The target was a DUF222 domain-containing protein from Cellulomonas cellasea.

Target sequence: MTETQNATLQTLKDNAGTGWVAAWTLTNAASCAAARSGDALPFVDAVPLLLASADLRAAEDYLEQARRGLPTRCAAVDIGSSVVALDGPSACRGVERVLCATLESVRHLRSSEPAGVGAVELARVDTLLSSARRLLLGSQR

Starting minibinder sequence: YPKVSEEELEEKIEKAMEKAKNSPEELKKPFEQIVKKVRNSPHLRSPSMRYTIYMILERLKNA

The predicted pose of the binder on its target:
Amino acid sequence: MTETQNATLQTLKDNAGTGWVAAWTLTNAASCAAARSGDALPFVDAVPLLLASADLRAAEDYLEQARRGLPTRCAAVDIGSSVVALDGPSACRGVERVLCATLESVRHLRSSEPAGVGAVELARVDTLLSSARRLLLGSQR
Amino acid sequence: YPKVSEEELEEKIEKAMEKAKNSPEELKKPFEQIVKKVRNSPHLRSPSMRYTIYMILERLKNA
């Protein structure tokens, strides 16, 4: 990951903070990065990124169902551009690093309120994030 | 944002399946992976997800 990509990820993590907004913001950033990377690559290279972006969009929906007051998808368009790379494996690595931060955030939320409101939705989010991460890991060579 | 009906999405899925059958070998697995994911994932066919999925399937048309 380049210095610019590392700085952008760290800024995103710092601005996302903690809690539900952080989980949404990181999920949205990963979703936008995957979609933008997929749009920029040849189709064969784009497939894992496009499929990951679909899982991540669905995860955003579950977060929005679990908690009111979260940002809307319109704001998401502005965030994910800094992870786009020149080739498929590099793009998958970049998005996967954002996903690692996202999974940490979601799992922290789950552990702090294991039977709370939205617990079912968070479990679905975790499954979707893991599915997206597996798609991207399979394509990193 | 543009609305996509369930019927429009299902028609697109059916066309994608046919396109996959008739595609060069190197494209068949990527096509099948996309279609299989969409058919096995009802949450990807919800009203809020339909446009996103429709546009991914449109990439198959142009591949």
């Amino acid at each position: 990951m380049t210095e610019t990509q590392n700085a952008t990820l760290q800024t995103l993590k710092d601005n996302a903070g903690t809690g539900w907004v952080a989980a949404w913001t990181l999920t949205n950033a990963a979703s936008c990065a995957a979609a933008r990377s997929g749009d920029a690559l040849p189709f064969v290279d784009a497939v894992p990124l496009l499929l990951a972006s679909a899982d991540l969009r669905a995860a955003e929906d579950y977060l929005e169902q679990a908690r009111r007051g979260l940002p809307t998808r319109c704001a998401a368009v502005d965030i994910g551009s800094s992870v786009v790379a020149l080739d498929g494996p590099s793009a998958c690595r970049g998005v996967e690093r954002v996903l690692c931060a996202t999974l940490e955030s979601v799992r922290h939320l789950r552990s702090s309120e294991p039977a709370g409101v939205g617990a079912v939705e968070l479990a679905r989010v975790d499954t979707l994030l893991s599915s997206a991460r597996r798609l991207l890991l399979g394509s990193q060579r | 944002y543009p609305k996509v009906s369930e019927e429009e999405l299902e028609e697109k899925i059916e066309k994608a399946m046919e396109k996959a059958k008739n595609s060069p070998e190197e494209l068949k697995k990527p096509f099948e992976q996309i279609v299989k994911k969409v058919r096995n994932s009802p949450h990807l066919r919800s009203p809020s997800m339909r446009y996103t999925i429709y546009m991914i399937l449109e990439r198959l048309k142009n591949a």

All structures and outcomes below were computed rather than measured, and real binding may differ.

In the first trial, the binder substitution Arg59His weakened predicted binding. Arg59, in helix 3, had hydrogen-bonded to the target backbone at Gly38 and Leu41, formed a salt bridge with target Asp39 and rested against target Phe43. Histidine only grazed this site, probably lacking the necessary reach and charge. The starting sequence remained the working design.

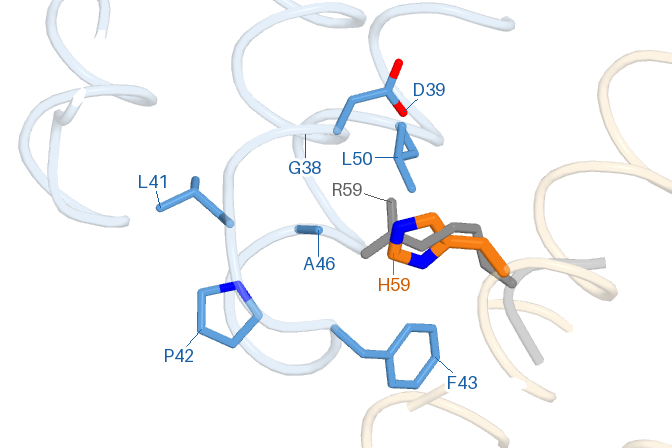
Arg59His, with the old side chain in gray, the new in orange and target residues, including Gly38, Asp39, Leu41 and Phe43, in blue. Here and below, any dashes link polar atoms that lie close in one sampled model; the text goes by what most predictions agree on, which may be fewer bonds.

Ile34Phe, in helix 2, ranked worse than the working design. Isoleucine had nestled against target Phe43, Val47 and Leu51, whereas phenylalanine retained only Leu51. The rigid ring may have fitted this hydrophobic patch less well than a branched side chain.

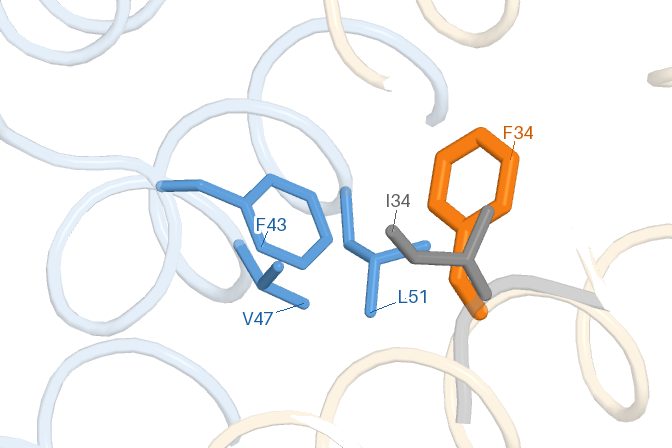
Ile34Phe beside target Phe43, Val47 and Leu51.

With Arg59Trp, computed binding went down sharply. The binder could no longer be placed reliably, so its new contacts were unknown. A bulky, neutral indole would be unlikely to reproduce arginine's polar interactions.

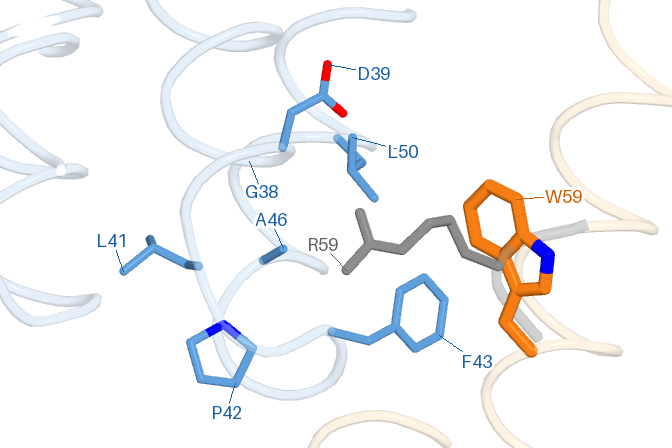
Arg59Trp near target Gly38, Asp39, Leu41 and Phe43.

Lys37Glu/Arg59Leu underperformed severely in silico and gave no dependable binding geometry. Lys37, in helix 2, had touched target Leu51, paired with Asp55 and hydrogen-bonded to Ser131. Reversing its charge while removing arginine's polar group plausibly disrupted both sites, although this trial could not separate the effects.

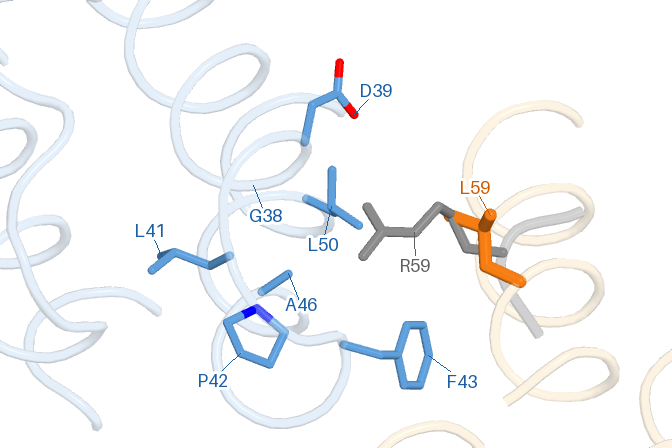
Arg59Leu near target Gly38, Asp39, Leu41 and Phe43.

Met49His, in helix 3, left predicted binding essentially unchanged. Methionine had lain against target Ala54, Arg57 and Ala58. Histidine kept the alanine contacts, lost Arg57 and hydrogen-bonded to target Asp55, apparently an even exchange. The substitution was not retained.

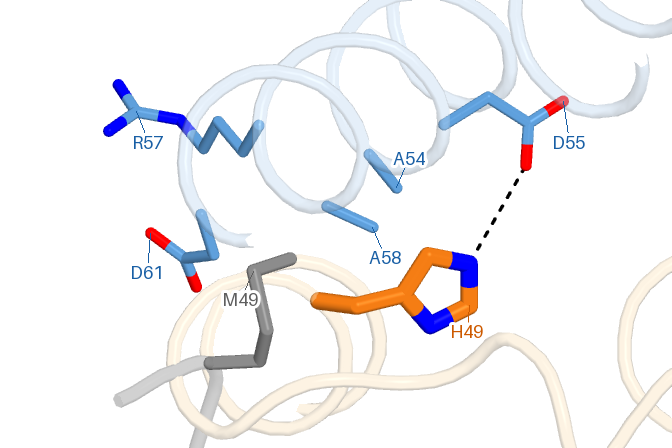
Met49His with target Ala54, Asp55, Arg57 and Ala58.

Ala63Trp, at the binder's C terminus, ranked better and entered the working design. Alanine had sat against target Phe43, which tryptophan only brushed, so the local contacts did not explain the gain. Elsewhere, binder Pro30 met target Val47 and binder Leu44 met target Arg124 and Leu128, while binder Ile34 and His43 lost some packing.

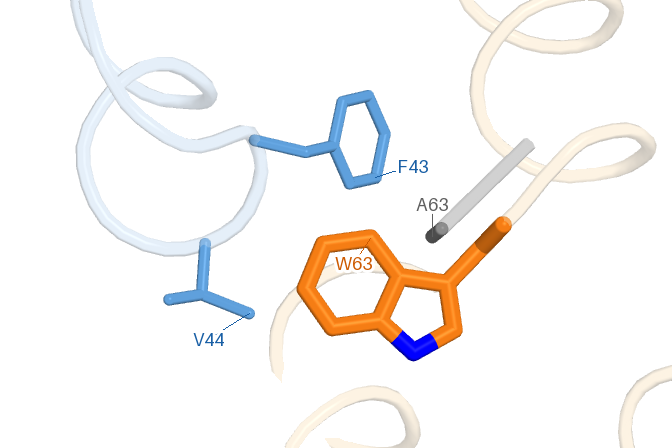
Ala63Trp beside target Phe43 and Val44.

Arg59Phe was predicted to diminish binding greatly, and the complex became too uncertain to interpret. A phenyl ring cannot donate the hydrogen bonds that arginine had made to the target backbone. As with the earlier replacements, this suggested that hydrophobic bulk could not stand in for a long, charged donor.

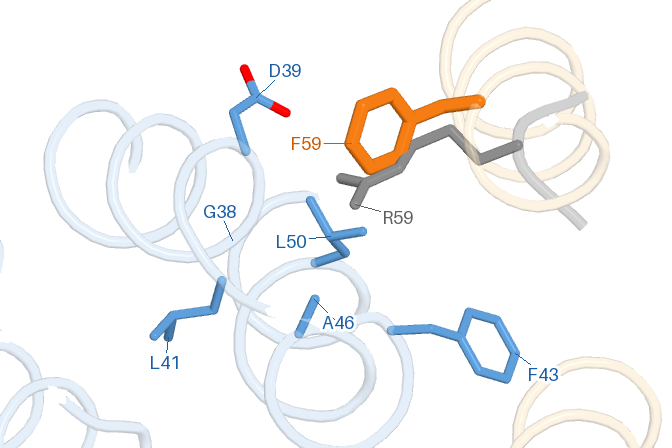
Arg59Phe near target Gly38, Asp39, Leu41 and Phe43.

Computed binding went down with Ser46Phe/Leu60Ala. Binder Ser46, in the loop before helix 3, had contacted target Ala58 and hydrogen-bonded to Asp61; phenylalanine leaned on target Tyr62 instead. In helix 3, alanine still touched target Phe43, as leucine had. Either the lost hydrogen bond or the smaller hydrophobic surface could have been responsible.

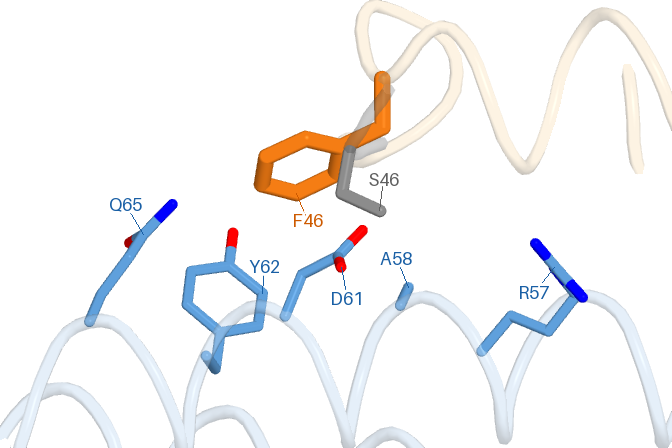
Ser46Phe with target Ala58, Asp61 and Tyr62.

His43Phe/Ser46Asn, both in that loop, made predicted binding much stronger. Histidine had merely skimmed target Tyr62, but phenylalanine settled among target Tyr62, Arg124, Thr127 and Leu128, while binder Leu44 gave up its contacts there. Asparagine kept serine's contact with target Ala58. Better filling of the patch by a nonpolar ring was a plausible explanation, but neither substitution was tested alone. Both were carried forward.

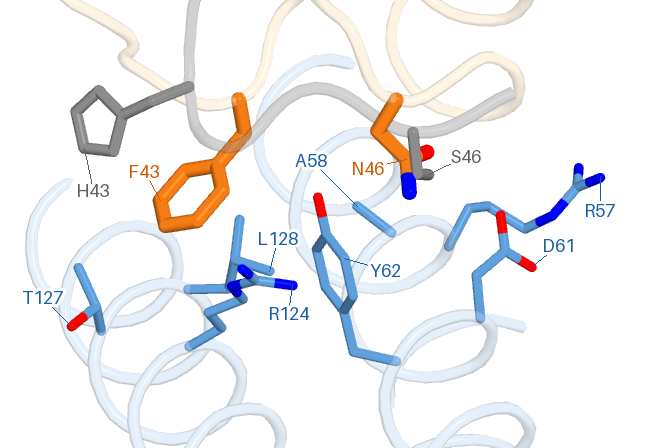
His43Phe/Ser46Asn with target Ala58, Asp61, Tyr62, Arg124, Thr127 and Leu128.

Leu60Phe outperformed the working design in silico and was adopted. Both side chains contacted target Phe43, but the aromatic ring may have offered it a broader surface. The gain came despite loss of the salt bridge between binder Arg59 and target Asp39, suggesting that arginine's value did not rest on that pairing alone.

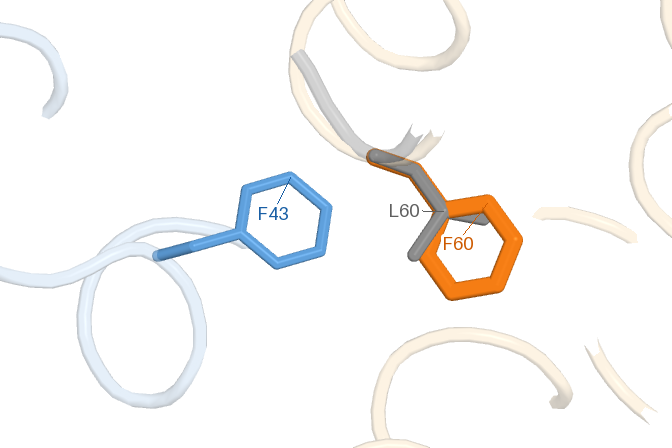
Leu60Phe beside target Phe43.

Glu26Asp, in helix 2, ranked worse. Glutamate had rested against target Val44, which aspartate scarcely reached, although binder Leu27 now touched it. Because the charge was conserved, the shorter side chain was the likely cause.

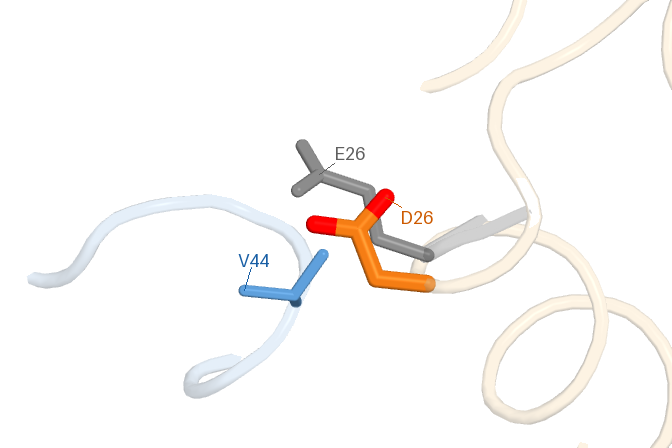
Glu26Asp beside target Val44.

Predicted binding was weaker with Phe60Ile. Isoleucine maintained the contact with target Phe43, but binder Leu27 lost its own contact with that ring. Together with the leucine comparison, this pointed to a preference for an aromatic side chain at binder position 60.

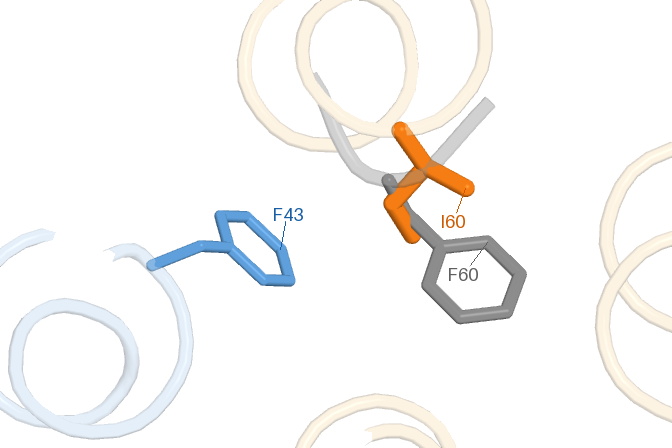
Phe60Ile beside target Phe43.

Gln33Arg, in helix 2, sent computed binding steeply down. Glutamine had packed against target Val47, whereas arginine made only glancing contacts with target Pro48, Leu51, Leu135 and Ser139. Binder Pro30 also parted from target Val47. A longer, charged side chain may have been poorly suited to this largely nonpolar surface.

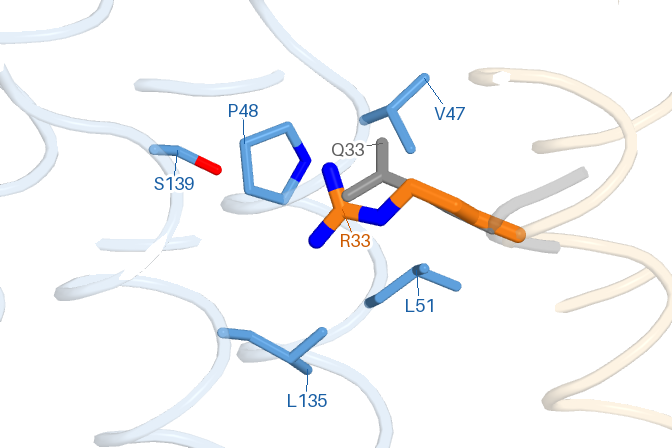
Gln33Arg with target Val47, Pro48, Leu51, Leu135 and Ser139.

Glu26Trp underperformed in silico. Like glutamate, tryptophan reached target Val44, but binder Ile34 lost contact with target Leu51. Reach alone thus seemed insufficient, and the large ring may have disturbed the seating of helix 2.

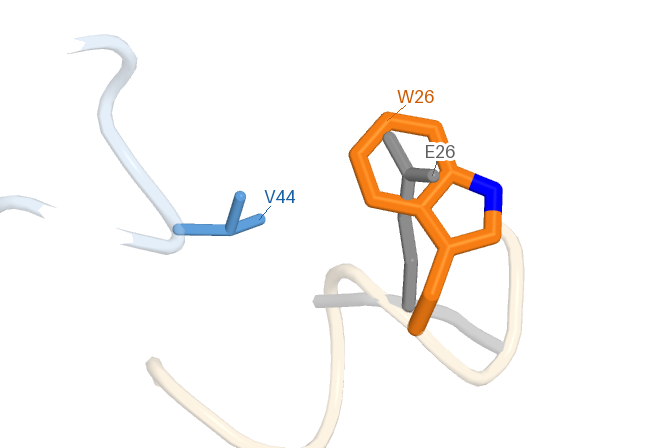
Glu26Trp beside target Val44.

Met17Leu/Gln33Arg ranked worse than the working design. Binder position 17, in helix 1, had no persistent target contact with either side chain. Arginine again replaced glutamine's packing against target Val47 with marginal contacts. The penalty was smaller than for Gln33Arg alone, a difference the contacts did not clearly explain.

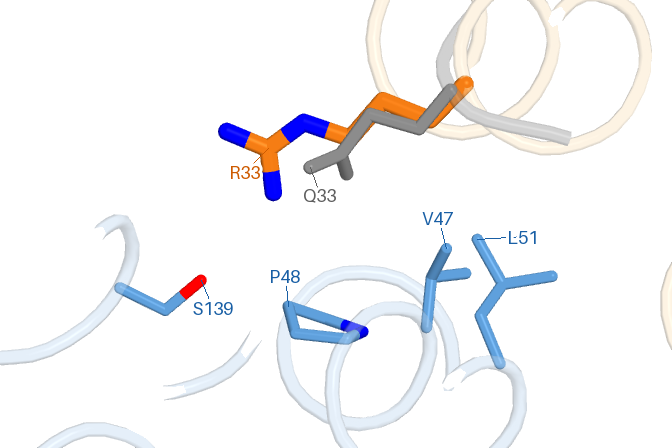
Gln33Arg with target Val47, Pro48, Leu51 and Ser139.

Lys37His/Ile56Ala was predicted to diminish binding. Histidine touched target Leu51 and Leu135 and hydrogen-bonded to Asp55, but lysine's salt bridge and its hydrogen bond to target Ser131 were gone. In helix 3, Ile56 had spanned target Phe43, Leu50 and Leu51, while alanine reached only Leu50. Either loss, or both, could have mattered.

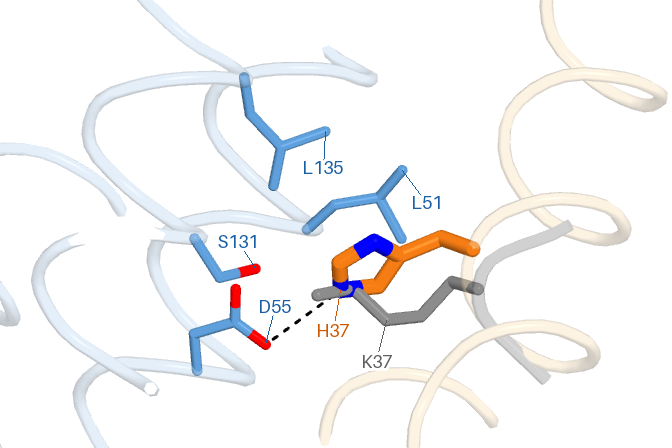
Lys37His with target Leu51, Asp55, Ser131 and Leu135.

With Lys37Glu alone, computed binding went down. Glutamate retained target Leu51, added Leu135 and formed a salt bridge with Arg134, but forfeited lysine's bonds to target Asp55 and Ser131. Binder Ile34 also came away from target Leu51. The new ion pair apparently did not make up for these losses.

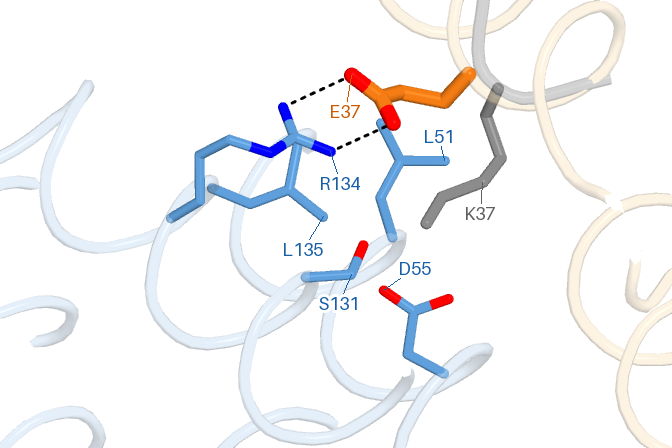
Lys37Glu with target Leu51, Asp55, Ser131, Arg134 and Leu135.

The best design overall carried His43Phe/Ser46Asn/Leu60Phe/Ala63Trp. It ranked far better than the starting sequence, and its interface was predicted with confidence.

Final minibinder sequence: YPKVSEEELEEKIEKAMEKAKNSPEELKKPFEQIVKKVRNSPFLRNPSMRYTIYMILERFKNW

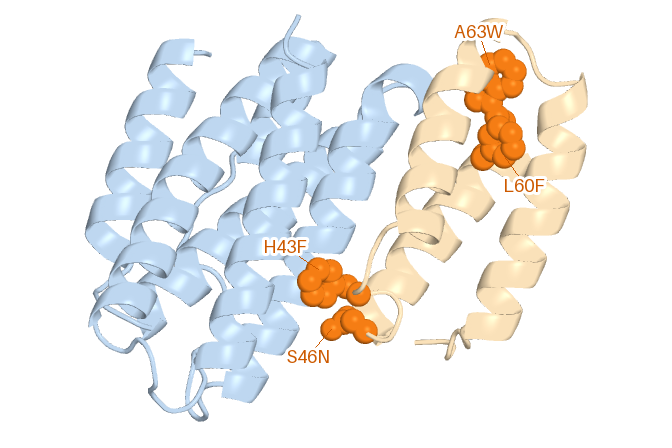
The final complex, with the target in pale blue, the binder in pale orange and the substituted side chains as orange spheres.

Overall, the predictions favored a binder that covered the target's hydrophobic stretch of Phe43, Val44, Val47, Leu50 and Leu51. Helix 2 did so with Glu26, Leu27, Pro30, a neutral Gln33 and a branched Ile34, while helix 3 supplied Ile56 and an aromatic Phe60. A terminal Trp63 was also favored, for unclear reasons. In the binder loop, the preferred combination was an aromatic Phe43 against target Tyr62, Arg124, Thr127 and Leu128 with a small, polar Asn46. In the final model, binder Asn46 and Ser48 hydrogen-bonded to target Asp61. Binder position 49 accepted methionine or histidine.

The predictions also favored long, positively charged side chains at the polar sites: binder Lys37 for target Asp55 and Ser131, and binder Arg59 for the target backbone at Gly38 and Leu41. The binder changes they disfavored were replacing Arg59, reversing the charge at position 37, placing arginine at 33 or phenylalanine at 34, shortening or enlarging Glu26, and exchanging the ring at 60 for an aliphatic side chain.